# Reviewing a minibinder against a Prevotellaceae CRP-family transcription regulator

A glutamate on one of the target's helices stood out at this site, with arginines from the starting binder gathered around it. Beside it, a stretch of leucine, valine and phenylalanine side chains ran toward a positively charged edge. The target was a CRP-family transcription regulator from Prevotellaceae, possibly one domain of the full protein.

Target sequence: MDHAFSNRLLLIPLFQGFSRLDFLDIVEKTTFDFRSYKPSQTVVRQGEESHSLCIILKGEVECITDSPDHTYKFHERITAPCIVQPECLFGLHNRYAHSFKAIGEVQVVMLNKQSVRHLLSQYPAFQINFYNLICTYAQHVSGLLCQMRRTTIEERFRTFMQRRSLRPSGCKELHIRMEDLALELGTTRLRVSQMLADLSKRALISHSRGSIVVHALELL

Starting minibinder, 63 residues: GSRRYTREELRGWLDDLERENPEAADYLRFFRELLEESDSPEYFSFMYEIYERLKARFRREAQ

In silico complex, binder last:
């Protein structure tokens, strides 16, 4: 395949395998709602209903999650391209689980349900890519449910962070009280503090009052 | 076609298209930025085909 055609749209999984003619046809026939967001503007908000497929084409966003019981907040930086929770567009639970907020300038394209249905019906590559996207997500979630319990506190902390992350790598920020983290990890505050001190000494995390920054999840 | 297109020609044509269709500025900015992503002759030929499709679309929408 021509590497020159591997620009921003083709780096998005949904458009992989599109022929030159398919892409030209989309450009001519599909209504794209392009939007720009300034720093600090919210692209989607946790709890809001999804009405469109949201694709972040350029820029960096902060994915922010408030736990349902409000015991912790989780922050993750995500660099484009990013498809914002495609699993929320159809089905019975159409509400965003996360907020996405622009860090710098962000360019987004929105495709309403009608446009997505049209693409699914007219382009076999789009249909297969969409199924693969959703199926891969479901397989990932199933895999997390089947993980064997880890025996060390550090392993339990890694699993805790992995289960809350949209991406398996990169910088993550957890806001949690030490007593709540100890409860989540099934241990004591003292042992959590010792584990965090060890990770900090190894330069894997930075922590301060109520805030833990994991510099690279894939290294933890 | 078999004609070689330059980035400068394509940029000028996209600028003209934006001038004629100011309401589509954000849409055209995306393609203008795409134009900067490769130097290959094949890429410029493809960008020309994109330009022709955008021009045809805006003509229909203007009627």
């Amino acid at each position: 395949m021509d590497h020159a055609f591997s620009n921003r749209l083709l780096l998005i999984p949904l458009f992989q395998g599109f022929s030159r003619l398919d892409f030209l046809d989309i450009v001519e026939k599909t209504t794209f709602d392009f939007r720009s967001y300034k720093p600090s503007q919210t692209v989607v908000r946790q709890g809001e209903e999804s009405h469109s497929l949201c694709i972040i084409l350029k820029g960096e966003v902060e994915c922010i999650t408030d736990s349902p019981d409000h015991t912790y907040k989780f922050h993750e930086r995500i660099t484009a391209p990013c498809i914002v929770q495609p699993e929320c567009l159809f089905g019975l639970h159409n509400r965003y689980a996360h907020s996405f907020k622009a860090i710098g300038e962000v360019q987004v394209v929105m495709l309403n349900k009608q446009s997505v249905r049209h693409l699914l019906s007219q382009y076999p590559a789009f249909q297969i890519n969409f199924y693969n996207l959703i199926c891969t997500y479901a397989q990932h979630v199933s895999g997390l449910l089947c993980q064997m319990r880890r025996t060390t506190i550090e392993e339990r902390f890694r699993t805790f962070m992995q289960r809350r992350s949209l991406r398996p790598s990169g910088c993550k920020e957890l806001h949690i009280r030490m007593e709540d983290l100890a409860l989540e990890l099934g241990t004591t505050r003292l042992r959590v503090s010792q584990m965090l001190a060890d990770l900090s000494k190894r330069a894997l995390i930075s922590h301060s009052r109520g805030s833990i920054v994991v510099h690279a999840l894939e290294l933890l | 076609g078999s004609r070689r297109y330059t980035r400068e020609e394509l940029r000028g044509w996209l600028d003209d298209l934006e001038r004629e269709n100011p309401e589509a500025a954000d849409y055209l900015r995306f393609f203008r930025e795409l134009l900067e992503e490769s130097d290959s002759p094949e890429y410029f030929s493809f960008m020309y085909e994109i330009y022709e499709r955008l021009k045809a679309r805006f003509r229909r929408e203007a009627q």

The binder met the target with its second and third helices. All structures and outcomes here were computed, and none was measured in an experiment. Each design was made from the baseline, meaning the best design up to that point, and every swap refers to a binder residue.

## 1. E33M/L34M/E37N/F46T

In the starting binder, E33 formed salt bridges with target R8 and K58, L34 touched target N7, and E37 paired with target R8. Binder F46 lay against target F5, R20, F23 and L24. With all four swapped, predicted affinity fell sharply, and no reliable pose emerged. Losing the acids or the aromatic ring could explain this, but their effects were not separable.

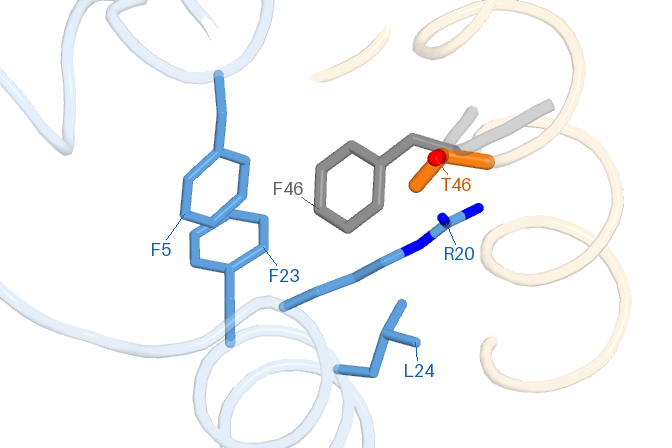
F46T overlaid on the baseline pose near target F5, R20, F23 and L24, with the old side chain gray, the new one orange and target residues blue. In every panel, a dashed line is a polar contact in that particular model; some don't hold up in repeat predictions, and the text doesn't count them.

## 2. E33D/S45E/F46M

This design shortened binder E33, the partner of target R8 and K58, and put an acid at S45, which had no lasting contact. Methionine replaced the F46 ring beside target F5 and F23. The modelled interaction got weaker, and the binder's placement became uncertain. A flexible chain may have been a poor substitute for a flat ring among the target's phenylalanines.

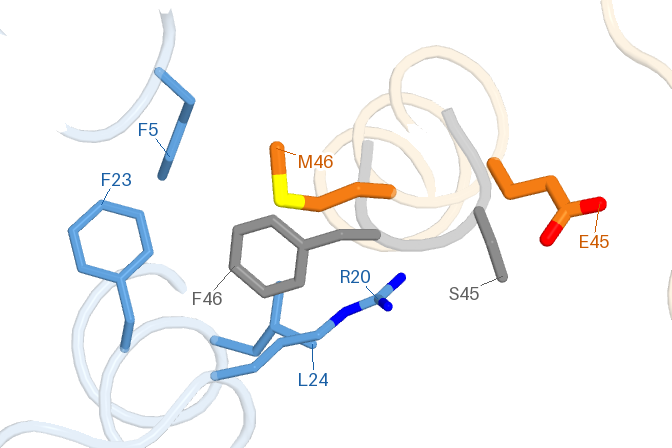
F46M and S45E with target F5, R20, F23 and L24.

## 3. E37A/Y43F/R53N/R60P

Binder R53 and R60 both formed salt bridges with target E28, and R53 also hydrogen-bonded to the backbone of target L24. E37 paired with target R8, while Y43 grazed target A4 and N7. The swaps brought a large fall in predicted affinity and left no dependable pose. Lost charge pairs were a plausible cause, and proline may also have distorted the end of helix 3.

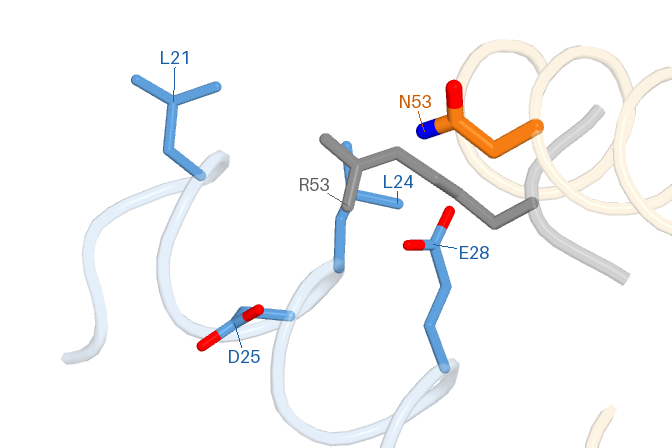
R53N with target L21, L24, D25 and E28.

## 4. A56I

Binder A56, on helix 3, only just reached target E28. Predicted affinity rose with isoleucine there, and A56I entered the baseline. The new side chain packed against target E28, while binder R60 gave up its own packing there but kept its salt bridge. The larger hydrocarbon probably covered the glutamate's carbon stem, a useful surface even on a charged residue.

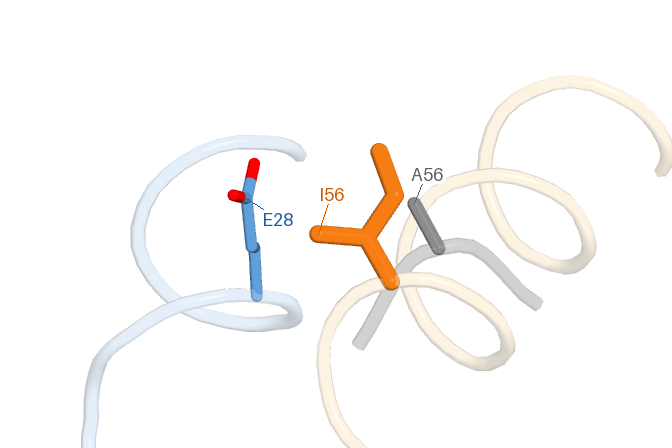
A56I beside target E28.

## 5. D26L/Y27Q/E42D/I50V

Binder D26 and Y27 rested on target F34, with Y27 also touching target F32 and hydrogen-bonding to the backbone of target V27. E42 brushed target R20, and I50 met target L24. The modelled interaction got stronger, so all four swaps were carried forward.

L26 spread across target F34, R35 and S36, Q27 kept only target F34, and D42 and V50 made the same contacts as their predecessors. Elsewhere, binder E37 gained hydrogen bonds to target S6 and the N7 backbone, E61 gained one to target T31, and R29 lost its bond to target S36. Leucine plausibly suited the strand's aromatic surface better than aspartate, though no swap was tested alone.

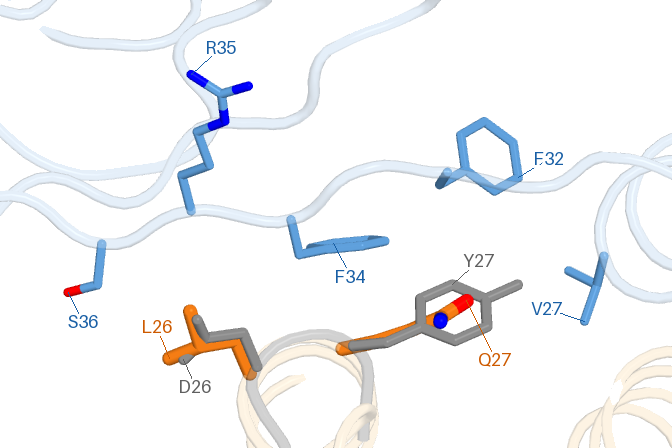
D26L and Y27Q with target V27, F32, F34, R35 and S36.

## 6. F30Y/E37V/F46N

Binder F30 sat among target L9, F34 and L57, E37 made polar contacts with target S6, N7 and R8, and F46 covered the patch around target F23. Predicted affinity dropped steeply, and the complex could not be modelled with confidence. A small polar asparagine seemed ill suited to that patch, and valine could not reproduce the glutamate's bonds.

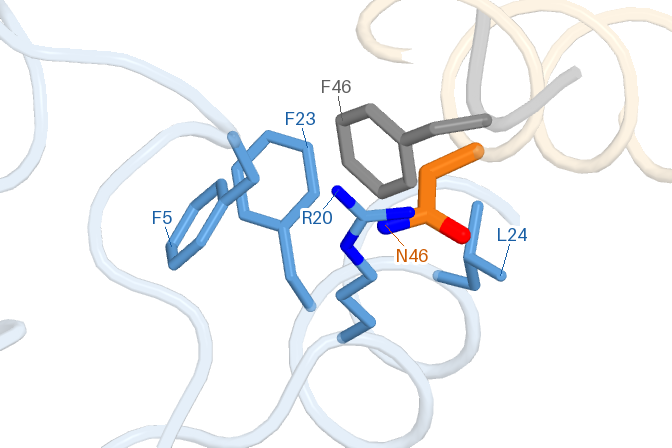
F46N overlaid on the baseline pose, with target F5, R20, F23 and L24.

## 7. E33L/V50F/L54W/E61Y

Leucine replaced binder E33, which paired with target R8 and K58. Aromatic residues replaced V50 and L54, which touched target L24 and V27 respectively, and E61, which hydrogen-bonded to target T31. The modelled interaction became far weaker. No trustworthy pose was available, but the bulky rings may have crowded helix 3 away from the target while helix 2 lost salt bridges.

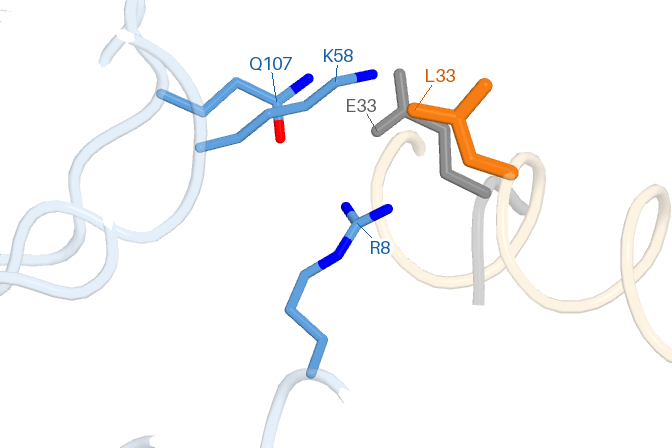
E33L overlaid on the baseline pose, with target R8, K58 and Q107.

## 8. Q27M/R53W/R57Y

Binder Q27 touched target F34. R53 and R57 flanked target E28 and hydrogen-bonded to the target backbone, the former at L24 and the latter at V27 and T30. Predicted affinity fell a long way, leaving the binding geometry unresolved. The rigid aromatics probably could not match the arginines' reach, and tryptophan offered the glutamate no positive charge.

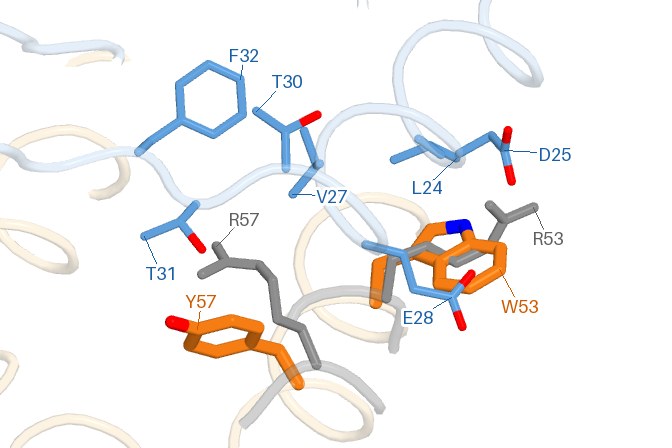
R53W and R57Y with target L24, V27, E28 and T30.

## 9. F31Y/R53K/I56M/R60I

Binder R53, I56 and R60 all engaged target E28, while F31 lightly touched target F23 and V27. After these swaps the modelled interaction was much weaker.

Y31 packed against target F23 and V27, and K53 kept the salt bridge to target E28 but lost the backbone bond to target L24. M56 only grazed the glutamate, and I60 made no lasting contact. Binder E37 and E61 also lost their hydrogen bonds. Some contacts formed elsewhere, but apparently too little to offset the lost polar bonds and the looser hold on target E28.

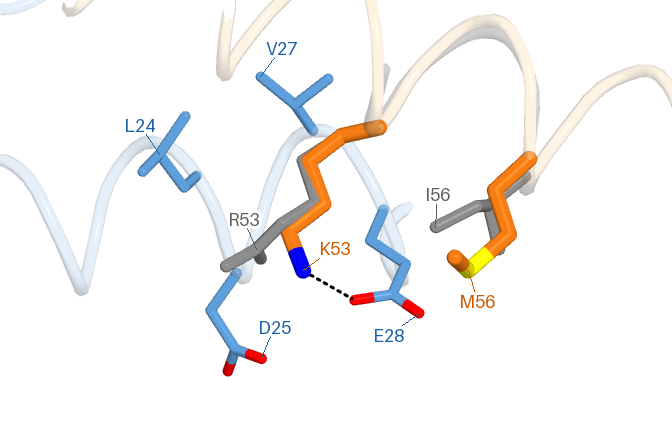
R53K and I56M with target L24, D25, V27 and E28.

## 10. L26P/F30M/E33D/F46L

Binder L26 lay along target F34, R35 and S36, and E33 paired with target R8 and K58. F30 and F46 occupied the hydrophobic patches around target L57 and F23. A severe fall in predicted affinity followed, with no convincing pose. Proline may have disturbed helix 2, and neither methionine nor leucine would have reproduced the broad face of a phenyl ring.

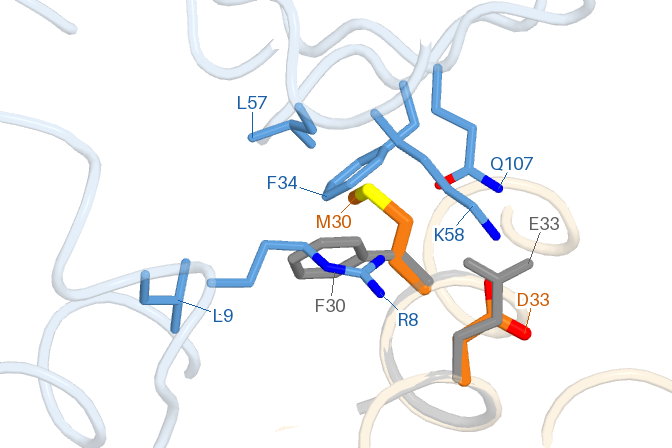
F30M and E33D overlaid on the baseline pose, with target R8, L9, F34, L57 and K58.

## 11. E33D

On its own, this swap shortened the binder acid that bridged target R8 and K58. Predicted affinity was essentially unchanged, and the baseline kept E33. D33 retained the salt bridge to target K58 but not to R8, suggesting that the latter was dispensable at this position. The losses in designs 2 and 10 therefore probably owed more to their other swaps.

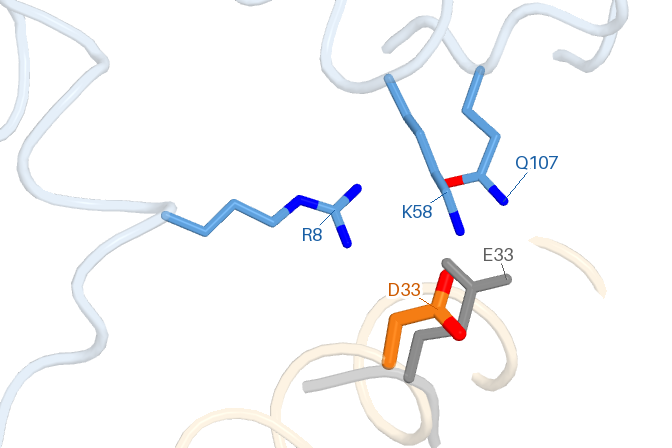
E33D with target R8, K58 and Q107.

## 12. F30M/L34R/E49R/E61K

Binder F30 contacted target L9, F34 and L57, and L34 skimmed target S6 and L9. E49 leaned on target L24, and E61 bonded to target T31. The modelled interaction weakened greatly, and no clear pose was found. Besides removing a ring, the swaps added positive charge that target R8 and R20 may have repelled.

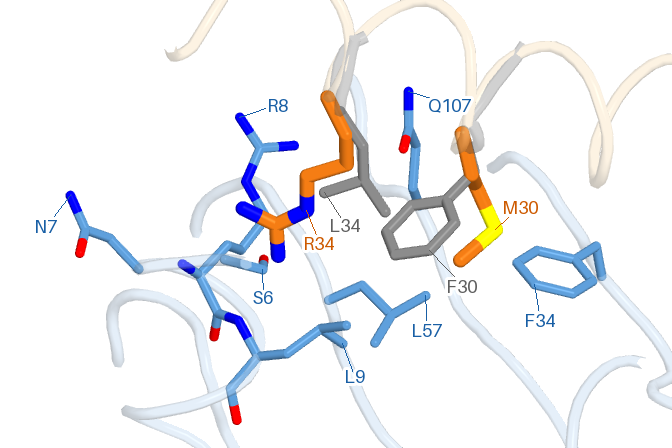
L34R and F30M overlaid on the baseline pose, with target S6, R8, L9, F34 and L57.

## 13. F46D

Aspartate alone replaced the binder ring that lay against target F5, R20, F23 and L24. Predicted affinity fell heavily, and the binder could not be placed reliably. The likely cause was lost hydrophobic packing plus the cost of stripping water from a charge. Having target R20 nearby evidently did not compensate.

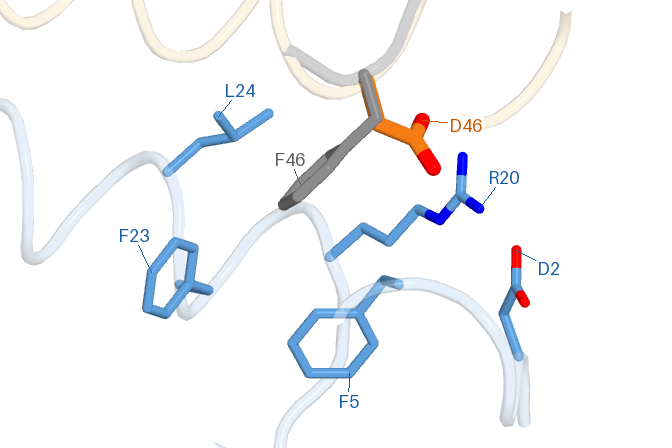
F46D overlaid on the baseline pose, with target D2, F5, R20, F23 and L24.

## 14. L10V/E23G/R57H

Binder L10, in helix 1, and E23, in a loop, had no persistent target contact. R57 packed against target E28 and bonded to the backbone of target V27 and T30. The modelled interaction grew stronger, and this design became the baseline.

H57 still lay against target E28 and now hydrogen-bonded to its backbone, a bond that binder R60 lost. V10 and G23 stayed off the interface. The contacts did not clearly explain the gain, which could also have come from changes within the binder's own fold.

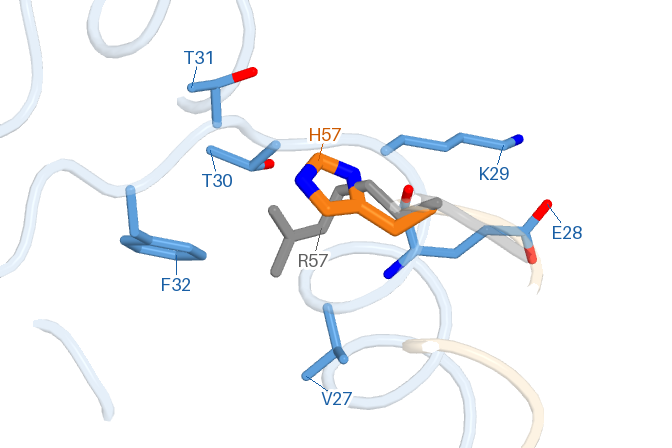
R57H with target V27, E28, K29 and T30.

## 15. F30Y

This swap added a hydroxyl to binder F30, which in the new baseline touched target R8, F34 and L57. Predicted affinity fell. Y30 packed against target L9, F34 and L57 and hydrogen-bonded to the L9 backbone, but binder L34 lost its packing on target L9, and E37 lost its contacts with target S6. Accommodating the hydroxyl seemed to cost the neighbors more than the new bond returned.

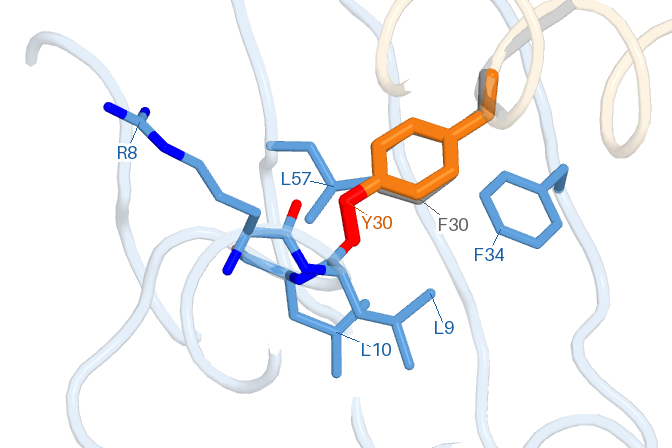
F30Y with target R8, L9, L10, F34 and L57.

## 16. Q27I/Y43I/R60Y

Binder Q27 rested on target F34, Y43 rested on target A4, and R60 formed a salt bridge with target E28. The modelled interaction got much weaker, without a dependable structure to inspect. Tyrosine could not keep the charge pair, and the branched isoleucines may have fitted their sites poorly.

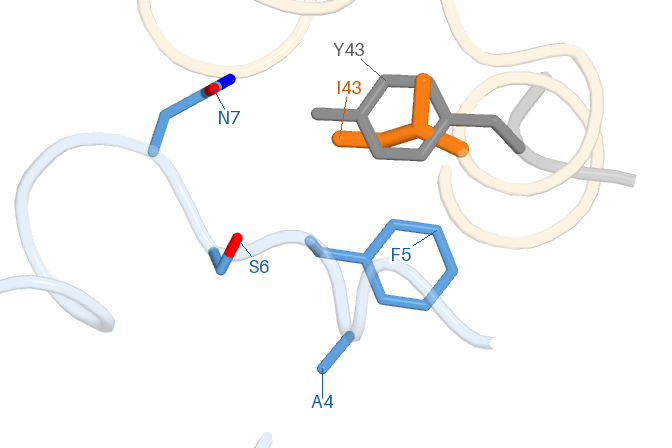
Y43I with target A4, F5, S6 and N7.

## 17. F46D

This swap recurred on the updated baseline, where binder F46 touched target A4 as well as F5, R20, F23 and L24. Once more predicted affinity plunged and the pose was uncertain. The same result in two backgrounds supported the inference that this patch disfavored a short, charged side chain.

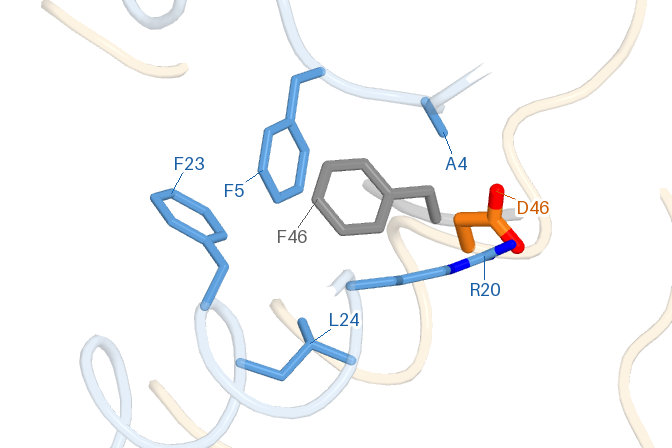
F46D overlaid on the baseline pose, with target A4, F5, R20, F23 and L24.

## 18. F46Y/V50A/R60V

Binder F46 filled the patch around target F23 and L24, V50 also touched target L24, and R60 paired with target E28. The modelled interaction came out far weaker, with no credible pose. A buried hydroxyl, reduced packing and a lost salt bridge could each have contributed, so tyrosine's own effect remained unknown.

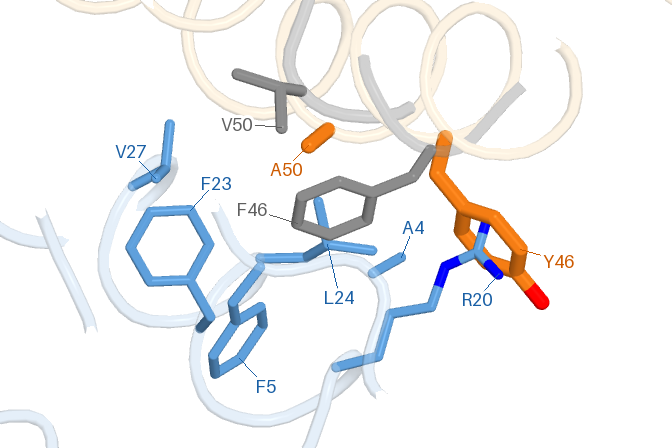
F46Y and V50A overlaid on the baseline pose, with target F5, R20, F23, L24 and V27.

## The resulting binder and the target's preferences

Design 14 was the best overall, with predicted affinity far above the start and a confidently modelled interface. It carried L10V/E23G/D26L/Y27Q/E42D/I50V/A56I/R57H.

Final sequence: GSRRYTREEVRGWLDDLERENPGAALQLRFFRELLEESDSPDYFSFMYEVYERLKIHFRREAQ

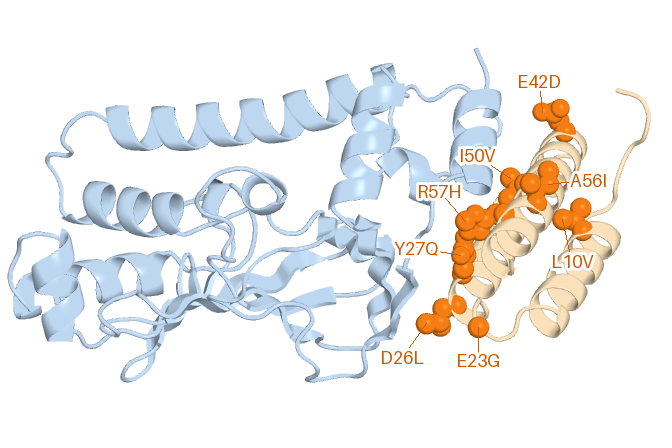
The whole final complex, with the target pale blue, the binder pale orange and side chains that differ from the start as orange spheres.

The predictions favored phenylalanine at binder position 46, against target F5, F23 and L24, and at position 30, against target F34 and L57. Every design that replaced either ring lost ground, although only F46D and F30Y were tested alone. Aliphatic residues accompanied the rings, with binder L26 on the target strand and V50 and L54 on target L24 and V27.

Around target E28, the predictions favored binder arginines at 53 and 60, isoleucine at 56 and histidine at 57. Of these, only the isoleucine had its benefit isolated. Binder acids suited the edges: position 33 by target K58, where glutamate and aspartate served about equally, 37 by target S6 and N7, 42 and 49 by target R20, and 61 by target T31.

The clearest things to avoid in the binder were aspartate at 46 and tyrosine at 30. On the less direct evidence of combined swaps, the predictions also disfavored helical prolines, bulky aromatics at 50, 53, 54 and 57, positive charge near target R8 and R20, and removal of the salt bridges to target E28.